Changing a nanobody against a plant MIF homolog

The target is a homolog of macrophage migration inhibitory factor (MIF) from Pentapetalae, a group of flowering plants. The site lies mainly on two helical stretches and a nearby loop.

Target sequence: MPCLYISTNINLDGVNIDPIFSQATTAVSTIIGKPEKFVMVILKGSVPISFEGNKEPAAYAEIVSMGGINSEVKRKLINTLGTILQSNLSIPRTRFFLKVFDTTVFRTKSKM

Starting nanobody (VHH): QVQLVESGGGLVQPGGSLRLSCAASGSISSIYSIGWYRQAPGEQRESVASMILGEVITYADSVKGRFTISRDNAKNTVALQMNSLKPEDTAVYYCHALIERRGRARNYWGQGTQVTVSS

Here is the predicted structure of the unmutated complex.
């Protein structure tokens, strides 16, 4: 079950956030390879963020997923989510950070 | 300098089809995303379909299976094929793109094209 947490300093009052939920849900589902019904998206606005000594628009996100994570998936996630946030919230892609947690439990019997 | 021009709107009966086209013109370094939003009277603008970085395509739940977004790379155009149209699809449809020019990415909007599905 993938879970995407997004924190931004953008004030979301009166902003139509439904496009962010729909685009992010589909993007996470497609890139990680899990059904959309298992994707959770959490969006928090008006979170104080400082980066490069200023409070210009920014976002921090985390993805927690049991499986479906590799270096290519991570690359696609940061590029795609950064584009979604810039398109909908005008957050520069250079001020968007993504951390990916893979919670897959690895076993020791892979020597067959 | 960058212009998005929509075409293909019109009046159609329920169950019918329309094909929208959006052409991007001007000085463009690259397109990060391009797609379609719509706005019905008294409602907020909503995402319909988006093509992100040419690899990820997203659709609103209400149009999945009925609408298809596609791109013609040679002409910087994107199309929205709308099948099985319903009265609820009646709206002004806007082209949107995130476009880089001279190292800066910005959001661009077309002026919109009316789609009317008579019930």

All structures and binding outcomes here come from modelling, and none has been measured. Numbering is sequential along each chain, not by an antibody scheme. Changes are always in the binder, and the residues they touch are the target's. Each mutant is built on the running best, initially the starting nanobody, and compared with it.

1. The first mutant combines p.Thr58Gly in CDR2 with p.Leu98Asp in CDR3. Thr58 lies against target Gln23 and Thr26, and Leu98 against Thr83 and Gln86. The pair comes out far behind in the prediction, with no reliable pose. Removing one side chain and charging another probably weakens packing on both helices.

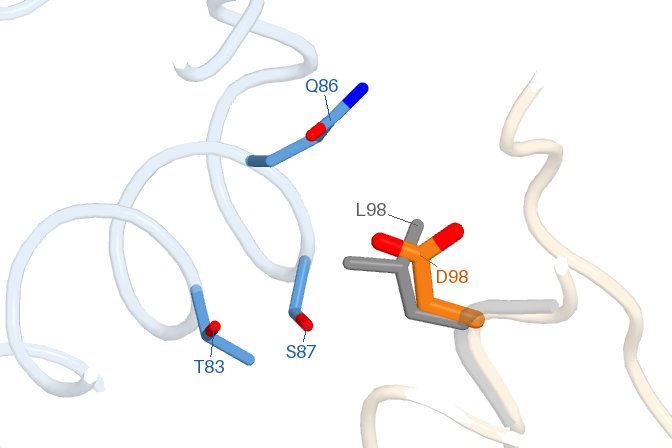
Binder p.Leu98Asp overlaid on the earlier pose near target Thr83, Gln86 and Ser87, with the old side chain gray, the new orange and the target's residues blue. Dashes in these pictures mark polar contacts in a single prediction; a bond that most other predictions lack is treated as absent in the text.

2. In CDR1, p.Tyr32His replaces a ring that rests on target Arg93. Predicted binding is essentially unchanged, so the starting design stays. Histidine hydrogen-bonds to Arg93, apparently an even trade for the tyrosine's packing.

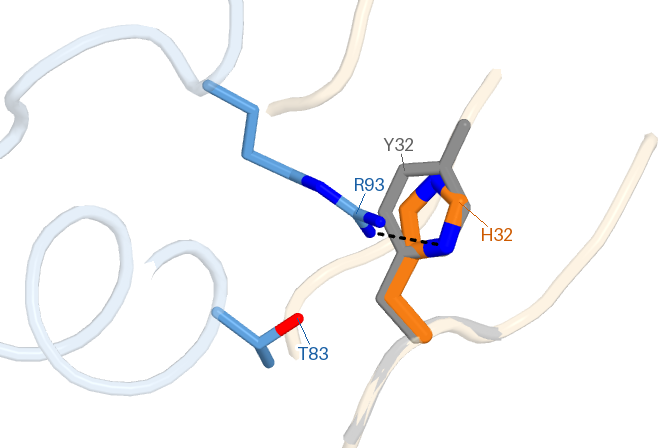
Binder p.Tyr32His with target Thr83 and Arg93.

3. Next come p.Ile57Trp in CDR2 and p.His96Thr and p.Asn107Leu in CDR3. Ile57 grazes target Thr26, His96 contacts Ser87, and Asn107 touches Ser87 while hydrogen-bonding to the Gln86 backbone. The set is computed to be strongly unfavorable and cannot be placed with confidence. Leucine's side chain cannot form that bond, and tryptophan may crowd the helix, but neither effect is isolated.

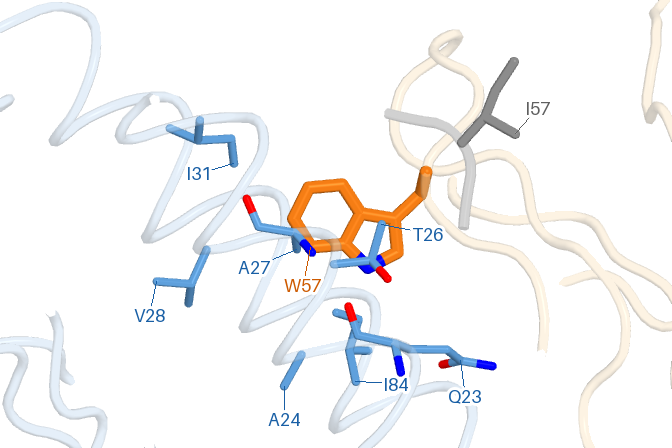
Binder p.Ile57Trp overlaid on the earlier pose near target Gln23, Thr26 and Ala27.

4. This mutant carries p.Ser33Ala in CDR1, p.Ser50Val in CDR2 and p.Leu98Ala. Ser33 hydrogen-bonds to target Ser87, Ser50 brushes Gln23, and Leu98 covers Thr83 and Gln86. Predicted binding is greatly reduced, and the pose is uncertain. The alanines remove a hydroxyl and much nonpolar surface, plausibly loosening the hold on that helix.

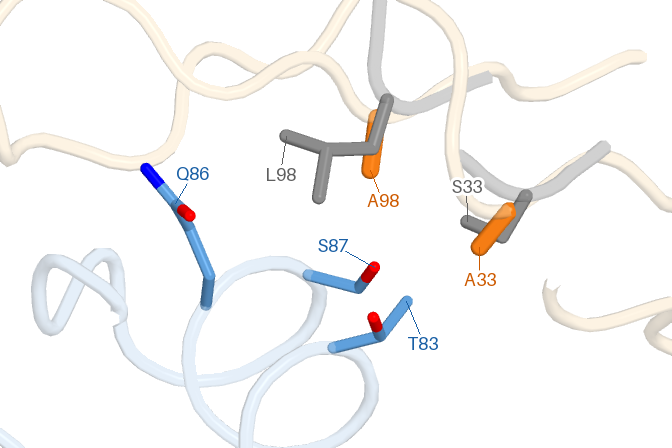
Binder p.Leu98Ala and p.Ser33Ala overlaid on the earlier pose near target Thr83, Gln86 and Ser87.

5. Here p.Tyr32Trp and p.Asn107Leu accompany p.Val56Asp in CDR2. Tyr32 meets target Arg93, Asn107 meets Gln86 and Ser87, and Val56 sits on Ala27 and Ile31. The combination is predicted to be highly deleterious, leaving no trustworthy pose. A carboxylate against nonpolar alanine and isoleucine is a likely liability, though the other changes may contribute.

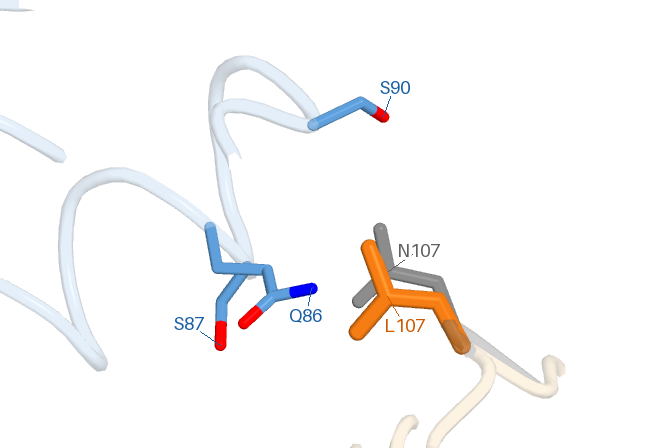
Binder p.Asn107Leu overlaid on the earlier pose near target Gln86, Ser87 and Ser90.

6. The single change p.Ile52Trp enlarges a CDR2 residue nestled against target Thr80, Thr83 and Ile84. It comes out far behind in the prediction, without a dependable pose. With its present binder neighbors, the large, rigid indole may have no comfortable fit.

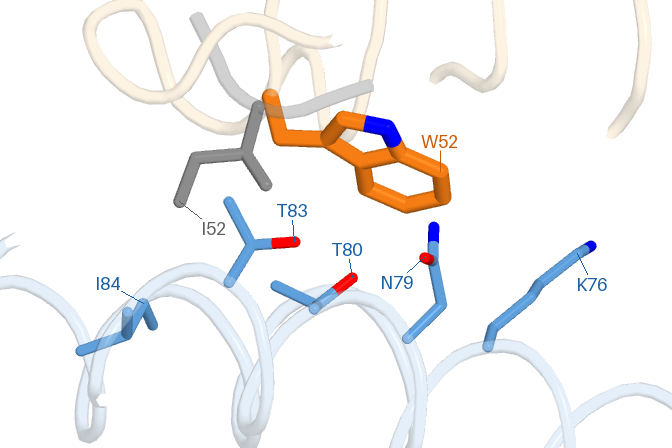
Binder p.Ile52Trp with target Thr80, Thr83 and Ile84.

7. With p.Thr58Trp, the residue on target Gln23 and Thr26 grows. Predicted binding is improved, and this mutant becomes the running best. Trp58 keeps both contacts and also packs against and hydrogen-bonds to Ser22. Its broad ring and polar NH seem to suit this fairly polar helix surface. That apparently outweighs losses elsewhere: binder Ser33 and Arg45 give up hydrogen bonds to target Ser87 and Asn16, and binder Ser47 leaves Pro19.

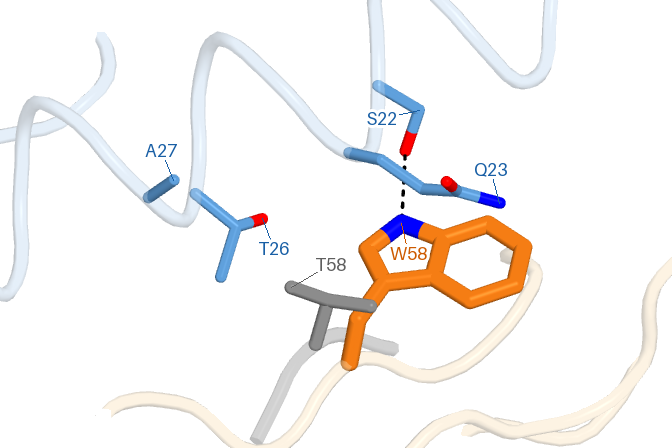
Binder p.Thr58Trp with target Ser22, Gln23, Thr26 and Ala27.

8. The changes p.Leu53Met and p.Leu98Ile alter two leucines, one in CDR2 with no lasting target contact and one on Thr83 and Gln86. The pair is computed to be favorable and is carried forward. Met53 reaches target Asn79 and Thr80, and Ile98 adds Ser87 to the old contacts, while binder Asn107 loses its bond to the Gln86 backbone. Wider coverage of this helix probably helps, although the credit cannot be divided.

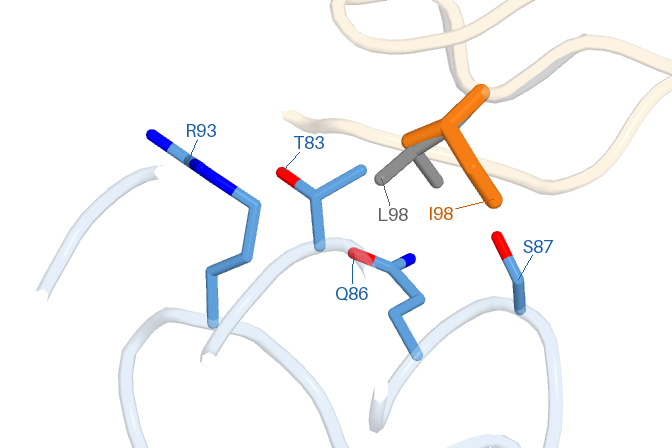
Binder p.Leu98Ile with target Thr83, Gln86, Ser87 and Arg93.

9. Now p.Ile52Val trims one carbon from the side chain on target Thr80, Thr83 and Ile84. The change is predicted to be neutral and is not kept. Valine loses Ile84 but holds both threonines, so a smaller nonpolar group seems sufficient here.

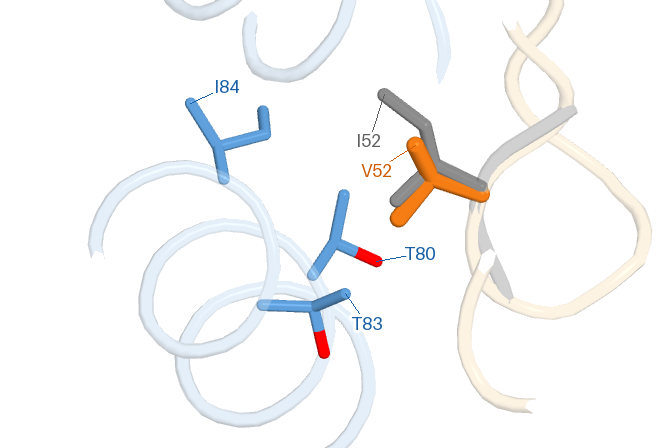
Binder p.Ile52Val with target Thr80, Thr83 and Ile84.

10. This mutant joins p.Tyr32Trp with p.Ala105Tyr in CDR3. Tyr32 leans on target Arg93, and the Ala105 backbone hydrogen-bonds to Gln86. Predicted binding is sharply reduced. Yet the backbone bond survives, both new rings touch Arg93, and Trp32 also reaches Asn79. These contacts do not explain the drop.

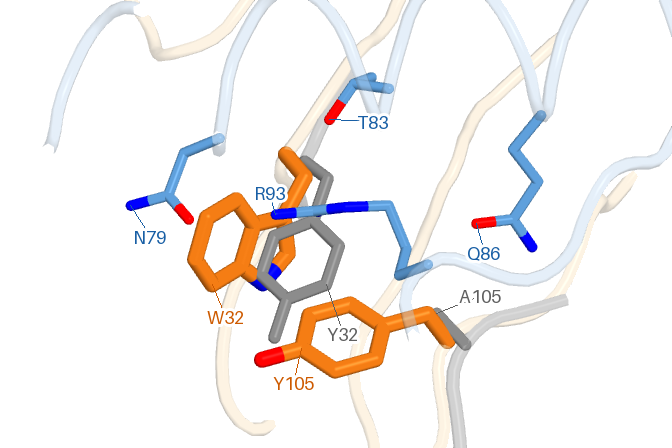
Binder p.Tyr32Trp and p.Ala105Tyr with target Asn79, Thr83, Gln86 and Arg93.

11. In p.Ile52Thr, threonine takes the place facing target Thr80, Thr83 and Ile84. It is computed to be very unfavorable, and no convincing pose emerges. Threonine is shaped like the tolerated valine but swaps a methyl for a hydroxyl, so polarity is the likelier problem than size.

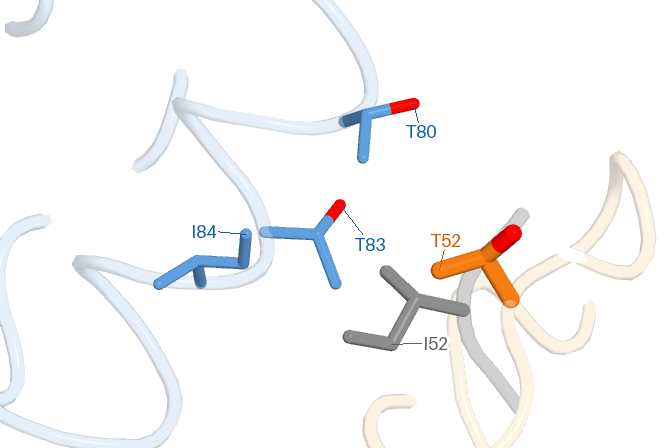
Binder p.Ile52Thr overlaid on the earlier pose near target Thr80, Thr83 and Ile84.

12. The changes p.Val56Asn, p.Trp58Glu and p.His96Tyr come together. Val56 now touches target Thr26, Ala27, Thr30 and Ile31, Trp58 spans Ser22, Gln23 and Thr26, and His96 contacts Ser87. The mutant comes out far behind in the prediction, its placement unresolved. Polar replacements at 56 and 58 probably sacrifice packing along one helix, and the part played by Tyr96 is unknown.

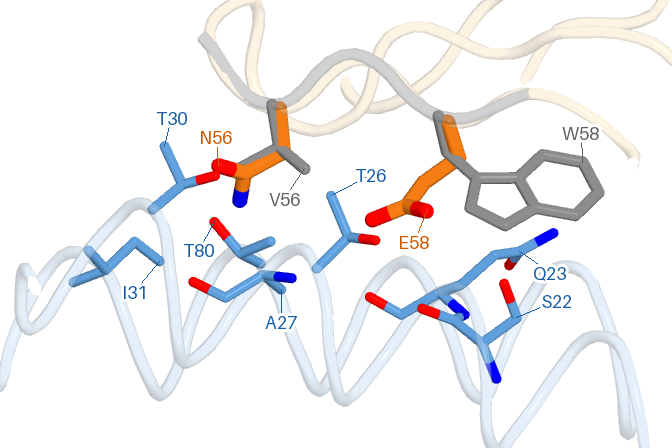
Binder p.Val56Asn and p.Trp58Glu overlaid on the earlier pose near target Ser22, Thr26, Ala27 and Ile31.

13. Serines enter through p.Tyr32Ser and p.Ile98Ser, replacing the ring on target Arg93 and the side chain on Thr83, Gln86 and Ser87. The pair is predicted to be strongly deleterious. Ser32 touches Thr83 and hydrogen-bonds to Arg93, while Ser98 bonds to Gln86. Binder Glu100 gains a salt bridge to Arg93, and binder Ala105 loses its backbone bond to Gln86. The new polar links, which must compete with water, apparently cannot replace the lost packing.

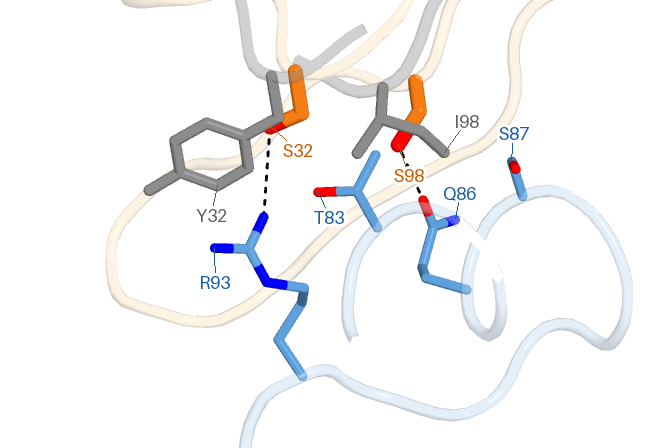
Binder p.Ile98Ser and p.Tyr32Ser with target Thr83, Gln86, Ser87 and Arg93.

14. This mutant has p.Val56Ser, p.Trp58Thr and p.Ile98Ser. Val56 and Trp58 cover the target helix between Ser22 and Ile31, and Ile98 covers Thr83, Gln86 and Ser87. Predicted binding is much reduced, with no credible pose. Small hydroxyl side chains probably leave too little packing on either helix. Restoring Thr58 also undoes an earlier predicted gain.

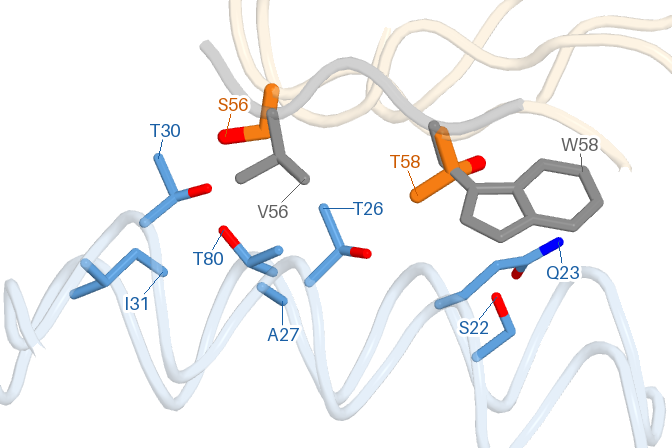
Binder p.Val56Ser and p.Trp58Thr overlaid on the earlier pose near target Ser22, Thr26, Ala27 and Ile31.

15. Next, p.Ile52Trp is combined with p.Val56Ile and p.Ala105Ser. Ile52 contacts target Thr80, Thr83 and Ile84, Val56 contacts Thr26, Ala27, Thr30 and Ile31, and the Ala105 backbone bonds to Gln86. The mutant comes out ahead in the prediction and becomes the running best. Trp52 bridges the helices, touching Gln23, Ala27, Thr80 and Ile84, while Ile56 keeps only Thr30 and Ile31. Ser105 adds a side-chain bond to Gln86. Binder Tyr32 gains Thr83, while binder Met53, Glu55 and His96 lose packing on Thr80, Lys76 and Ser87, respectively. The contrast with mutant 6 suggests that Trp52 depends on its neighbors, perhaps Ile56 or the previously adopted Trp58 and Met53.

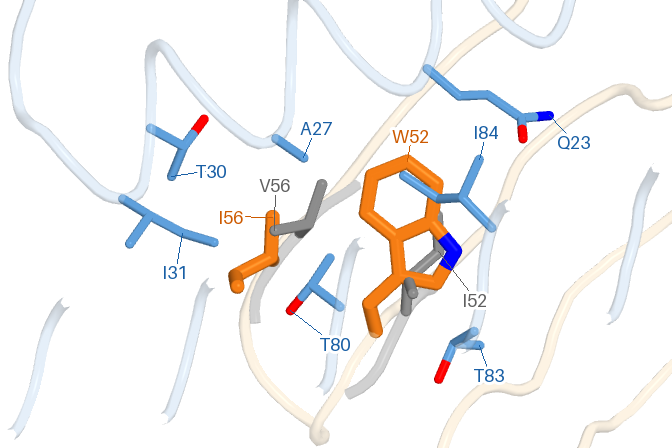
Binder p.Ile52Trp and p.Val56Ile with target Gln23, Ala27, Thr30, Ile31, Thr80 and Ile84.

16. Here the changes are p.Ile56Tyr, p.Ser105Phe and, also in CDR3, p.Arg106Lys. Ile56 rests on target Thr30 and Ile31, Ser105 hydrogen-bonds to Gln86, and Arg106 only skims Gln86. The set is computed to be highly unfavorable and yields no firm pose. The rings may be too bulky for these positions, although no change is tested alone.

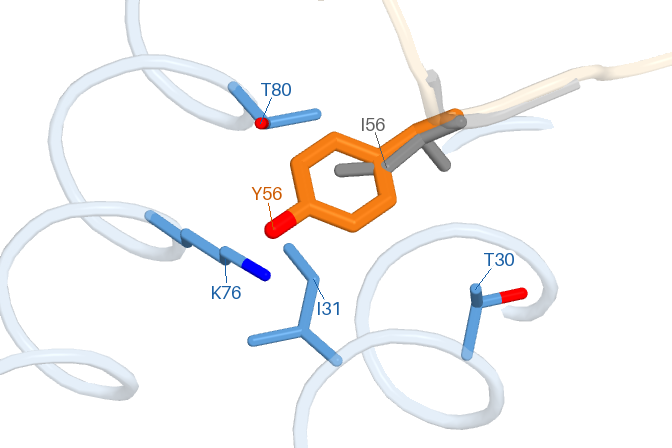
Binder p.Ile56Tyr overlaid on the earlier pose near target Thr30, Ile31, Lys76 and Thr80.

17. The change p.Ser105Ala removes the hydroxyl from a residue that bonds to target Gln86 through both side chain and backbone. Predicted binding is about unchanged, and Ser105 stays. Alanine retains the backbone bond, so the hydroxyl seems dispensable, and the gain in mutant 15 probably comes from Trp52, Ile56 or both.

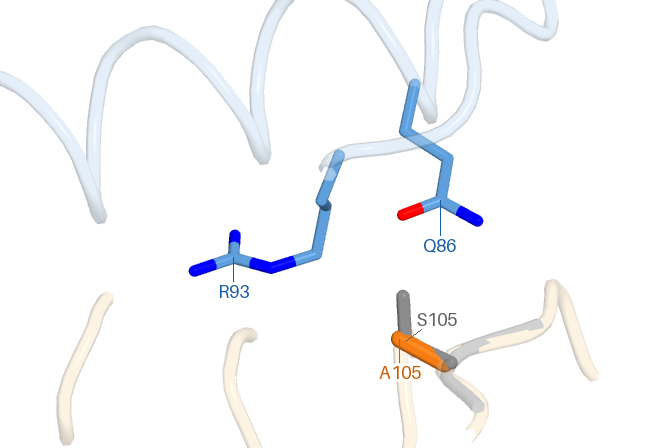
Binder p.Ser105Ala with target Gln86 and Arg93.

The overall best is mutant 15, carrying p.Ile52Trp, p.Leu53Met, p.Val56Ile, p.Thr58Trp, p.Leu98Ile and p.Ala105Ser. It comes out far ahead of the start in the prediction, with a confidently modelled interface.

Final sequence: QVQLVESGGGLVQPGGSLRLSCAASGSISSIYSIGWYRQAPGEQRESVASMWMGEIIWYADSVKGRFTISRDNAKNTVALQMNSLKPEDTAVYYCHAIIERRGRSRNYWGQGTQVTVSS

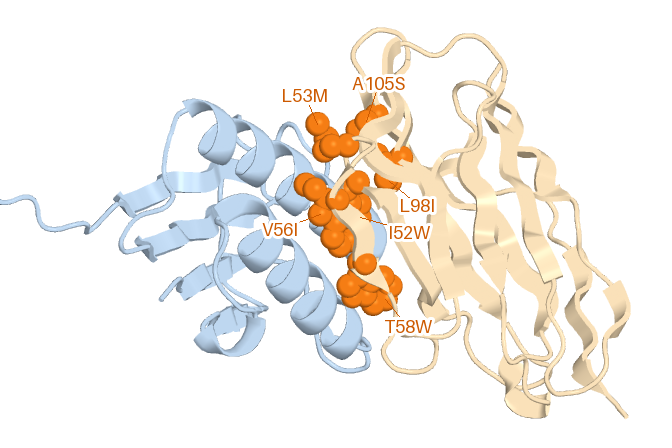
The whole final complex, with the target pale blue, the binder pale orange and side chains that differ from the start as orange spheres.

For this target, the predictions favor broad packing across both helices, largely from CDR2. They favor tryptophan at binder position 58, over target Ser22, Gln23 and Thr26, and a branched nonpolar residue at 56, against Thr30 and Ile31. Position 52 suits a nonpolar side chain near Thr80 and Ile84, with tryptophan favored only in the later setting. Methionine at 53 and isoleucine at 98, favored as a pair, cover Asn79, Thr83 and Gln86.

Around this core, the models accept tyrosine or histidine at 32 beside target Arg93, and alanine or serine at 105, whose backbone bonds to Gln86. Binder Ser47 hydrogen-bonds to Gln23, and binder Glu55 forms a salt bridge with Lys76, though neither position is varied. The predictions disfavor threonine at 52. Less certainly, since these changes come only in combinations, they argue against polar or charged residues at 56 and 98, shrinking 58 or 98, and large rings at 56 or 105.